Target, calmodulin from Macrostomum lignano: MKSEAEFDLSEDEIAELREAFLLFDRDGGGTISANELGDVMRSLGQNPSEDEVQRLIRQVDVDGNGELDFAEFTILMMKKMNEGESGTQIREALKVFDEQDTGKLHVDKLRYIMVSLGDRMDPSEVEELVQLLEPDEDGNIPLEQIVTVLSSRSTVSA

Starting minibinder: SSERFRRFLSVTLQAAIDLAVQIDDPDILRKAVKTYRMFDNGELDDDDLYQETKKLFDELREKAGKKDKWEVRFFRRALEEVREQKNQ

Backbone model:
Amino acid sequence: MKSEAEFDLSEDEIAELREAFLLFDRDGGGTISANELGDVMRSLGQNPSEDEVQRLIRQVDVDGNGELDFAEFTILMMKKMNEGESGTQIREALKVFDEQDTGKLHVDKLRYIMVSLGDRMDPSEVEELVQLLEPDEDGNIPLEQIVTVLSSRSTVSA
Amino acid sequence: SSERFRRFLSVTLQAAIDLAVQIDDPDILRKAVKTYRMFDNGELDDDDLYQETKKLFDELREKAGKKDKWEVRFFRRALEEVREQKNQ
């Protein structure tokens, strides 16, 4: 009997992933070829770029043999299906510190969060983040600004 | 309180999986997926879940790039704060 805390794709989504995986698991070995990942994703209605496919393959291909098992495939598809929820996890983490639900975090609290409990952080790194967040005259930063700056990593580093 | 802690764990473990993919570390990815499945199956109590999740984020912090490191630190610190609130 499954608990209510179980992470859930819909039953239709799980069945669709299994059918797609099985179509490309031609020898019944429990894996699919990494070269087939793009085609599998397209059979599920996705349209990944070749660069995206190659990046995903490199991240899960531990042995370098070009094969993915169902667990690895499922993890990648969960990430792809959830891309439209960028920043959701960061927002939930930040809400922990916004006890009065103001939608803002004071820069002094941000500094405390980043350096407390013995973590050693270069003061220049903390100030770089503060400058990117542009606190207002009262020292407050909207939570959505923090979400935006933290979640834009891939855009900036590309 | 325990319900809020477990909801946060779910969000945090999903973030660990995403970060492990972005960092391109298959060992951390495997651990994150295993921890998520054990959480989902009810195989670990809250203290064990906290410890395993903490270990994942400590490993992510060691391997994270500059901007990923900010995200990892926020999750790591938030996890400690939620644990402290649960113990009250």

The site combines a hydrophobic surface, including target A93, L94, V96, F97, I113, M114 and M121, with charged neighbors such as D119, E125 and E128. The binder lays its fourth helix across this surface, while its first two reach target I75, K79 and Q89. All structures and binding effects described here come from computation, not experiment.

The first round, D40E/F74L, is predicted to reduce affinity relative to the starting design, which remains the parent sequence. Binder F74 packs against target L94, I113 and L150, whereas D40 only grazes target F7. The variant cannot be placed reliably, so neither substitution can be singled out.

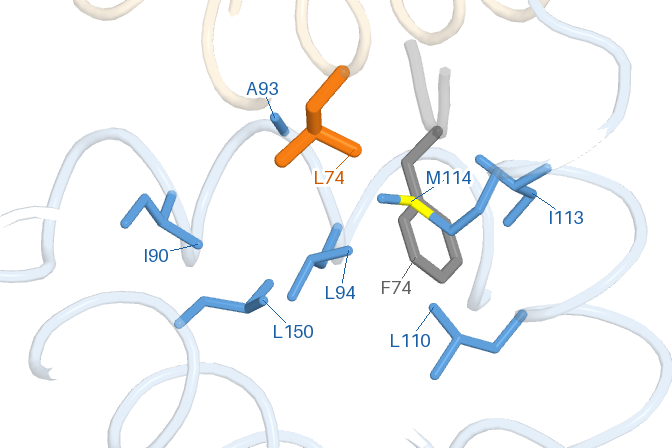
F74L near target L94, I113 and L150, with the old side chain gray, the new one orange and target residues blue. The close-ups each come from a single predicted structure, whose polar contacts are dashed; the text follows the consensus of the predictions, so the two can differ.

With R61W, predicted affinity rises. This third-helix position gives up a salt bridge to target D119 and packs on target M121, suggesting that an aromatic ring against methionine is worth more here than the ion pair. Binder W70 also gains a hydrogen bond to the backbone of target E125, though Q22 loses one to target R153. R61W enters the parent sequence.

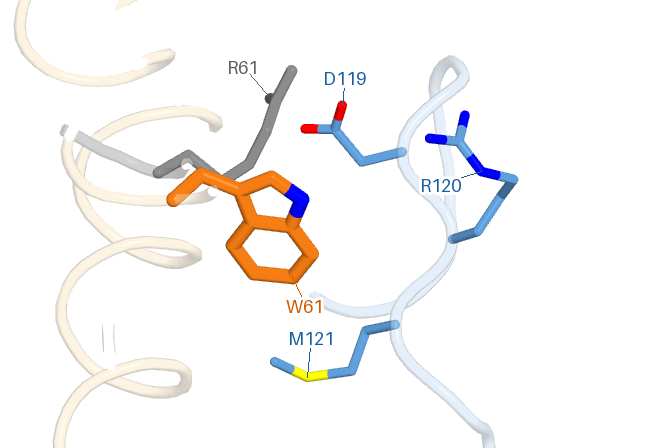
R61W beside target D119, R120 and M121.

Following D24N/K67R, the binder is expected to bind much more weakly. Binder D24, in a loop, forms a salt bridge with target R58 that neutral asparagine cannot reproduce, while K67 has no stable partner. The lost charge is a plausible cause, but no dependable pose confirms it.

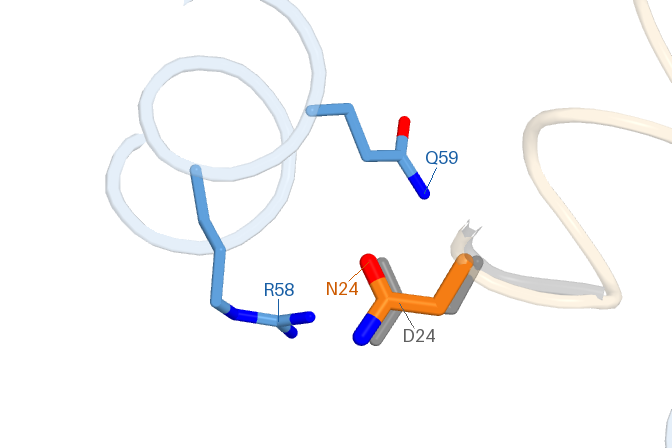
D24N overlaid on the earlier pose, near target R58 and Q59.

Consider E71Y. Relative to the parent sequence, computed affinity is sharply lowered. Binder E71 packs against target I90, and with tyrosine the binding mode becomes uncertain. A space that accommodates a flexible glutamate may not admit a rigid ring.

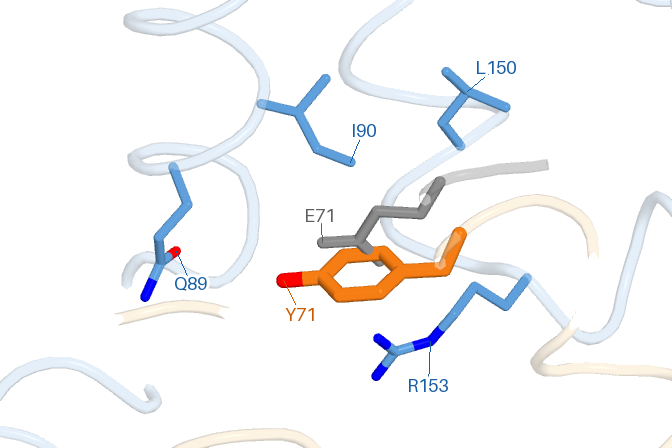
E71Y among target Q89, I90, L150 and R153.

D18W/R77L is predicted to reduce affinity greatly. Binder D18 pairs with target K79 and hydrogen-bonds to Q89, while binder R77 hydrogen-bonds to target S116 and the backbone of I113. The hydrophobic replacements cannot reproduce this network, which may explain why no convincing complex emerges.

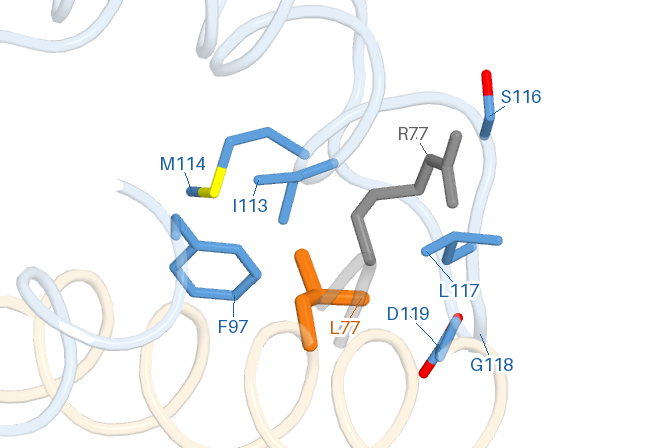
R77L near target I113, S116 and L117.

With Q14R/R73S/R76Y, modelled affinity stays about where it was. At binder position 73, serine loses arginine's hydrogen bonds to the target backbone at I113, M114 and S116, and Y76 gives up a salt bridge to target D119. Binder R14, however, hydrogen-bonds to target F7 and N82, and salt bridges appear elsewhere to target E72 and R120. Gains may offset losses, and the parent sequence is retained.

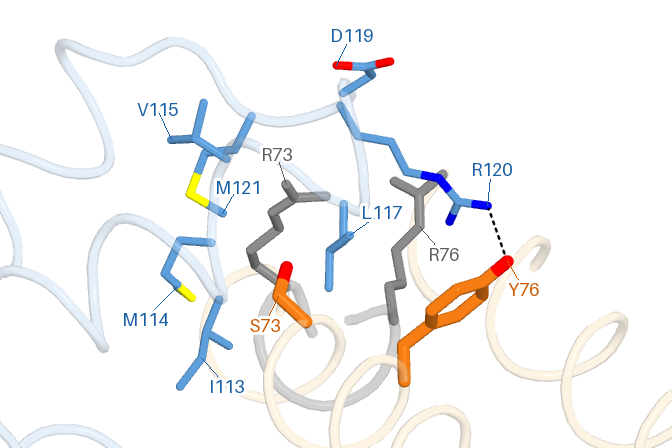
R73S/R76Y near target I113, M114, D119 and R120.

Following Y36E/F75W/Q85A, predicted binding is far weaker, and the binder's position is unresolved. In the parent sequence, Y36 rests on target I75, F75 fits against target Q89, I90 and A93, and Q85 is peripheral. Either charge beside I75 or a larger ring at binder position 75 could disturb the packing.

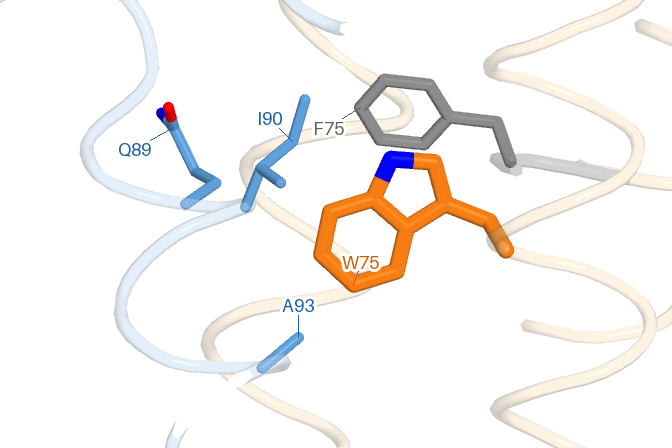
F75W against target Q89, I90 and A93.

Consider R30Y/K66R. Computed affinity drops steeply. Binder R30 packs on target V62, and K66 pairs with target E128. Arginine keeps the charge at position 66, making R30Y the likelier suspect, though the variant yields no trustworthy pose to show it.

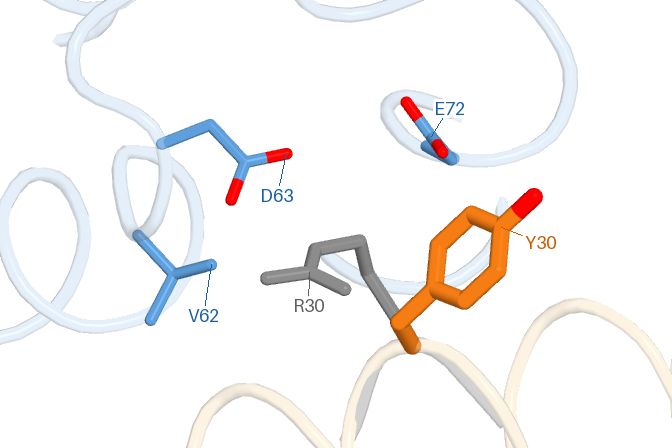
R30Y overlaid on the earlier pose, near target V62, D63 and E72.

L29T is predicted to preserve affinity. Binder L29, in the second helix, packs on target Q59, which the shorter threonine only brushes. That contact apparently contributes little, and the parent sequence stands.

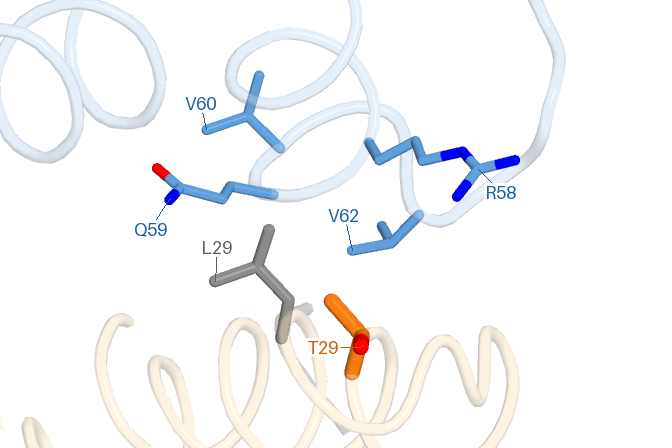
L29T beside target R58, Q59 and V62.

With K66R/W70Y/F74L, predicted affinity rises. Binder R66 forms salt bridges with both target E125 and E128, where lysine reached only E128. Y70 retains much of tryptophan's packing, including target M114, M121 and L129, and the hydrogen bond to the E125 backbone. L74 covers less than phenylalanine, settling on target A93 and L94. K66R and F74L each appeared earlier in a weaker variant, so their value may depend on the accompanying changes. All three are carried forward.

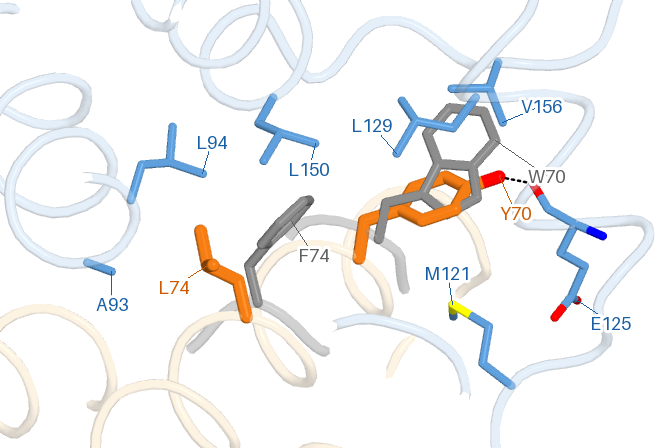
W70Y/F74L near target A93, L94, M121, E125 and L129.

Following Q22E/K67R, the binder is expected to bind more strongly. Position 67 still packs on target R153, and position 22 still only skims it, while binder R30 gains contact with target V62. Glutamate may complement the positive charge of R153, but the contacts do not clearly explain the gain. Both substitutions are kept, which also points toward D24N as the liability in D24N/K67R.

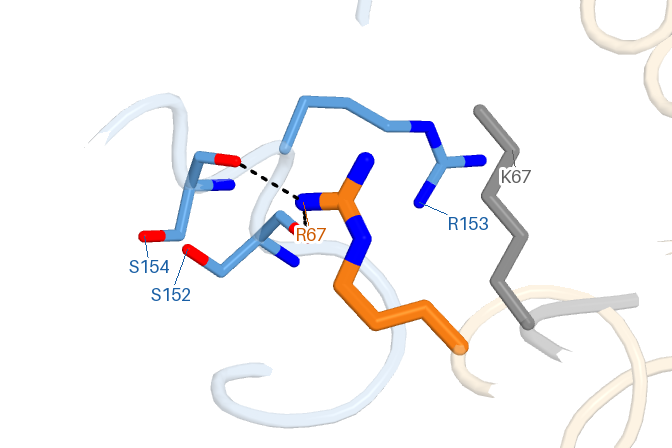
K67R beside target S152, R153 and S154.

Consider R6M/Q14E/F39Y. Modelled affinity is greatly lowered, with no reliable placement of the binder. Of the three original residues, only Q14 makes a steady contact, with target F7. Adding negative charge near target E6 could be unfavorable, but the cause remains uncertain.

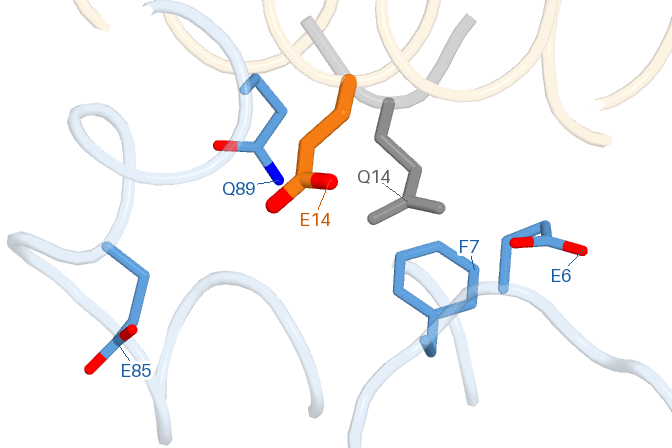
Q14E overlaid on the earlier pose, near target E6, F7, E85 and Q89.

E22Q/Y36L/Y70H is predicted to reduce affinity substantially. Binder H70 touches the same target residues as tyrosine but loses the hydrogen bond to the E125 backbone, and its smaller, more polar ring may suit target M114, M121 and L129 less well. Position 36 loses a marginal contact with target F7, and E22Q reverses an adopted substitution. Any of the three could contribute.

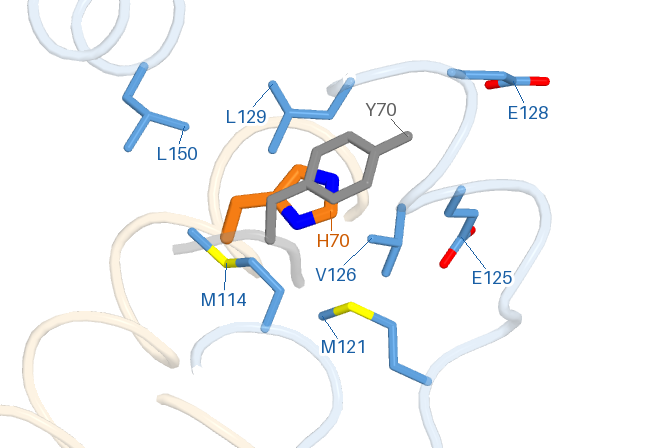
Y70H among target M114, M121, E125 and L129.

With V21A/L29M/R76K, computed affinity rises. Binder K76 packs on target D119 and forms a salt bridge, where arginine in this parent sequence hardly reached it. A21 eases away from target K79, and M29 trades packing on target Q59 for a light touch on I75. The ion pair is the most evident gain, although it is not tested alone. All three are adopted.

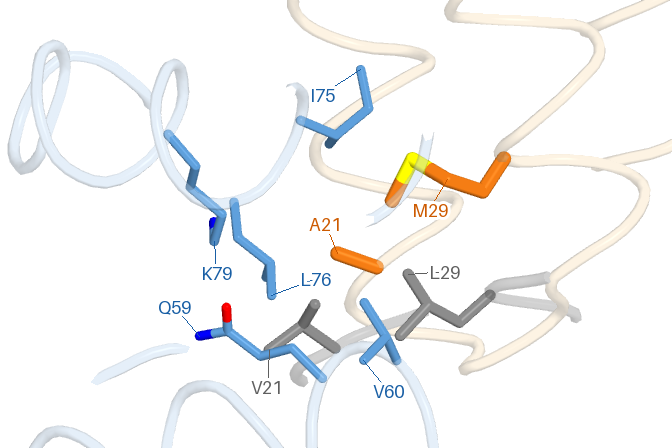
V21A/L29M near target Q59, I75 and K79.

Following P26L/V33L/Y36R, the binder is predicted to bind about as strongly as before, in a shifted pose. L26 picks up target I75, while position 33 moves from it to target F7 and N82. R36 hydrogen-bonds to target N82, replacing tyrosine's contacts with target D8 and M78. The rearrangement seems an even exchange and is not kept.

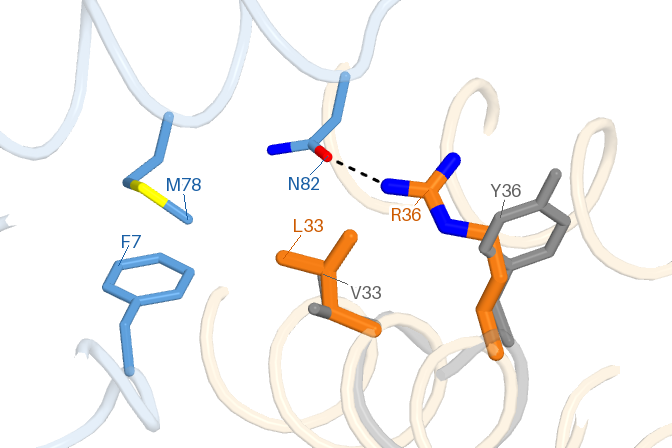
V33L/Y36R near target F7, M78 and N82, with the old binder overlaid on the new pose.

The best design carries V21A/Q22E/L29M/R61W/K66R/K67R/W70Y/F74L/R76K. It has a confidently modelled interface and is predicted to bind far more strongly than the starting design.

Final sequence: SSERFRRFLSVTLQAAIDLAAEIDDPDIMRKAVKTYRMFDNGELDDDDLYQETKKLFDELWEKAGRRDKYEVRLFKRALEEVREQKNQ

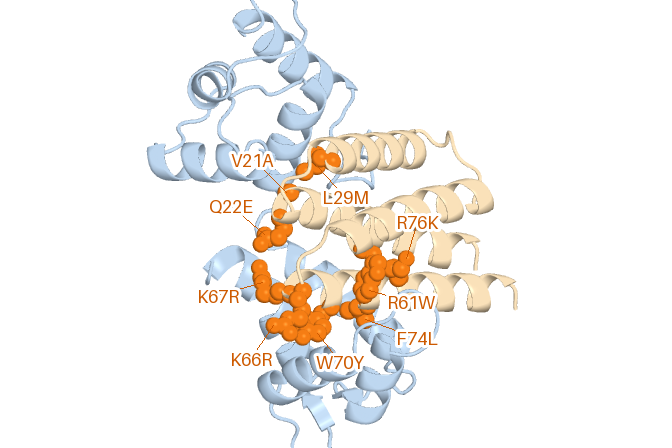
The final complex, with the target pale blue, the binder pale orange and side chains that differ from the start as orange spheres.

For this target, the predictions favor a fourth helix with a hydrophobic face flanked by basic residues. Binder Y70 covers target M114, M121 and L129 and hydrogen-bonds to the E125 backbone, while binder L74, F75 and A78 cover the patch around target A93. Tryptophan at binder position 61, against target M121, is the only improvement isolated in a single substitution. Around this core, binder R66 and K76 meet target E128 and D119, binder R73 and R77 supply hydrogen bonds around target S116, and binder D18 pairs with target K79. The second helix appears to tolerate some rearrangement.

The predictions argue most directly against tyrosine at binder position 71. Less certainly, since these substitutions come in combinations, they disfavor histidine at 70, tryptophan at 75, and removing the charges of binder D18, D24 or R77.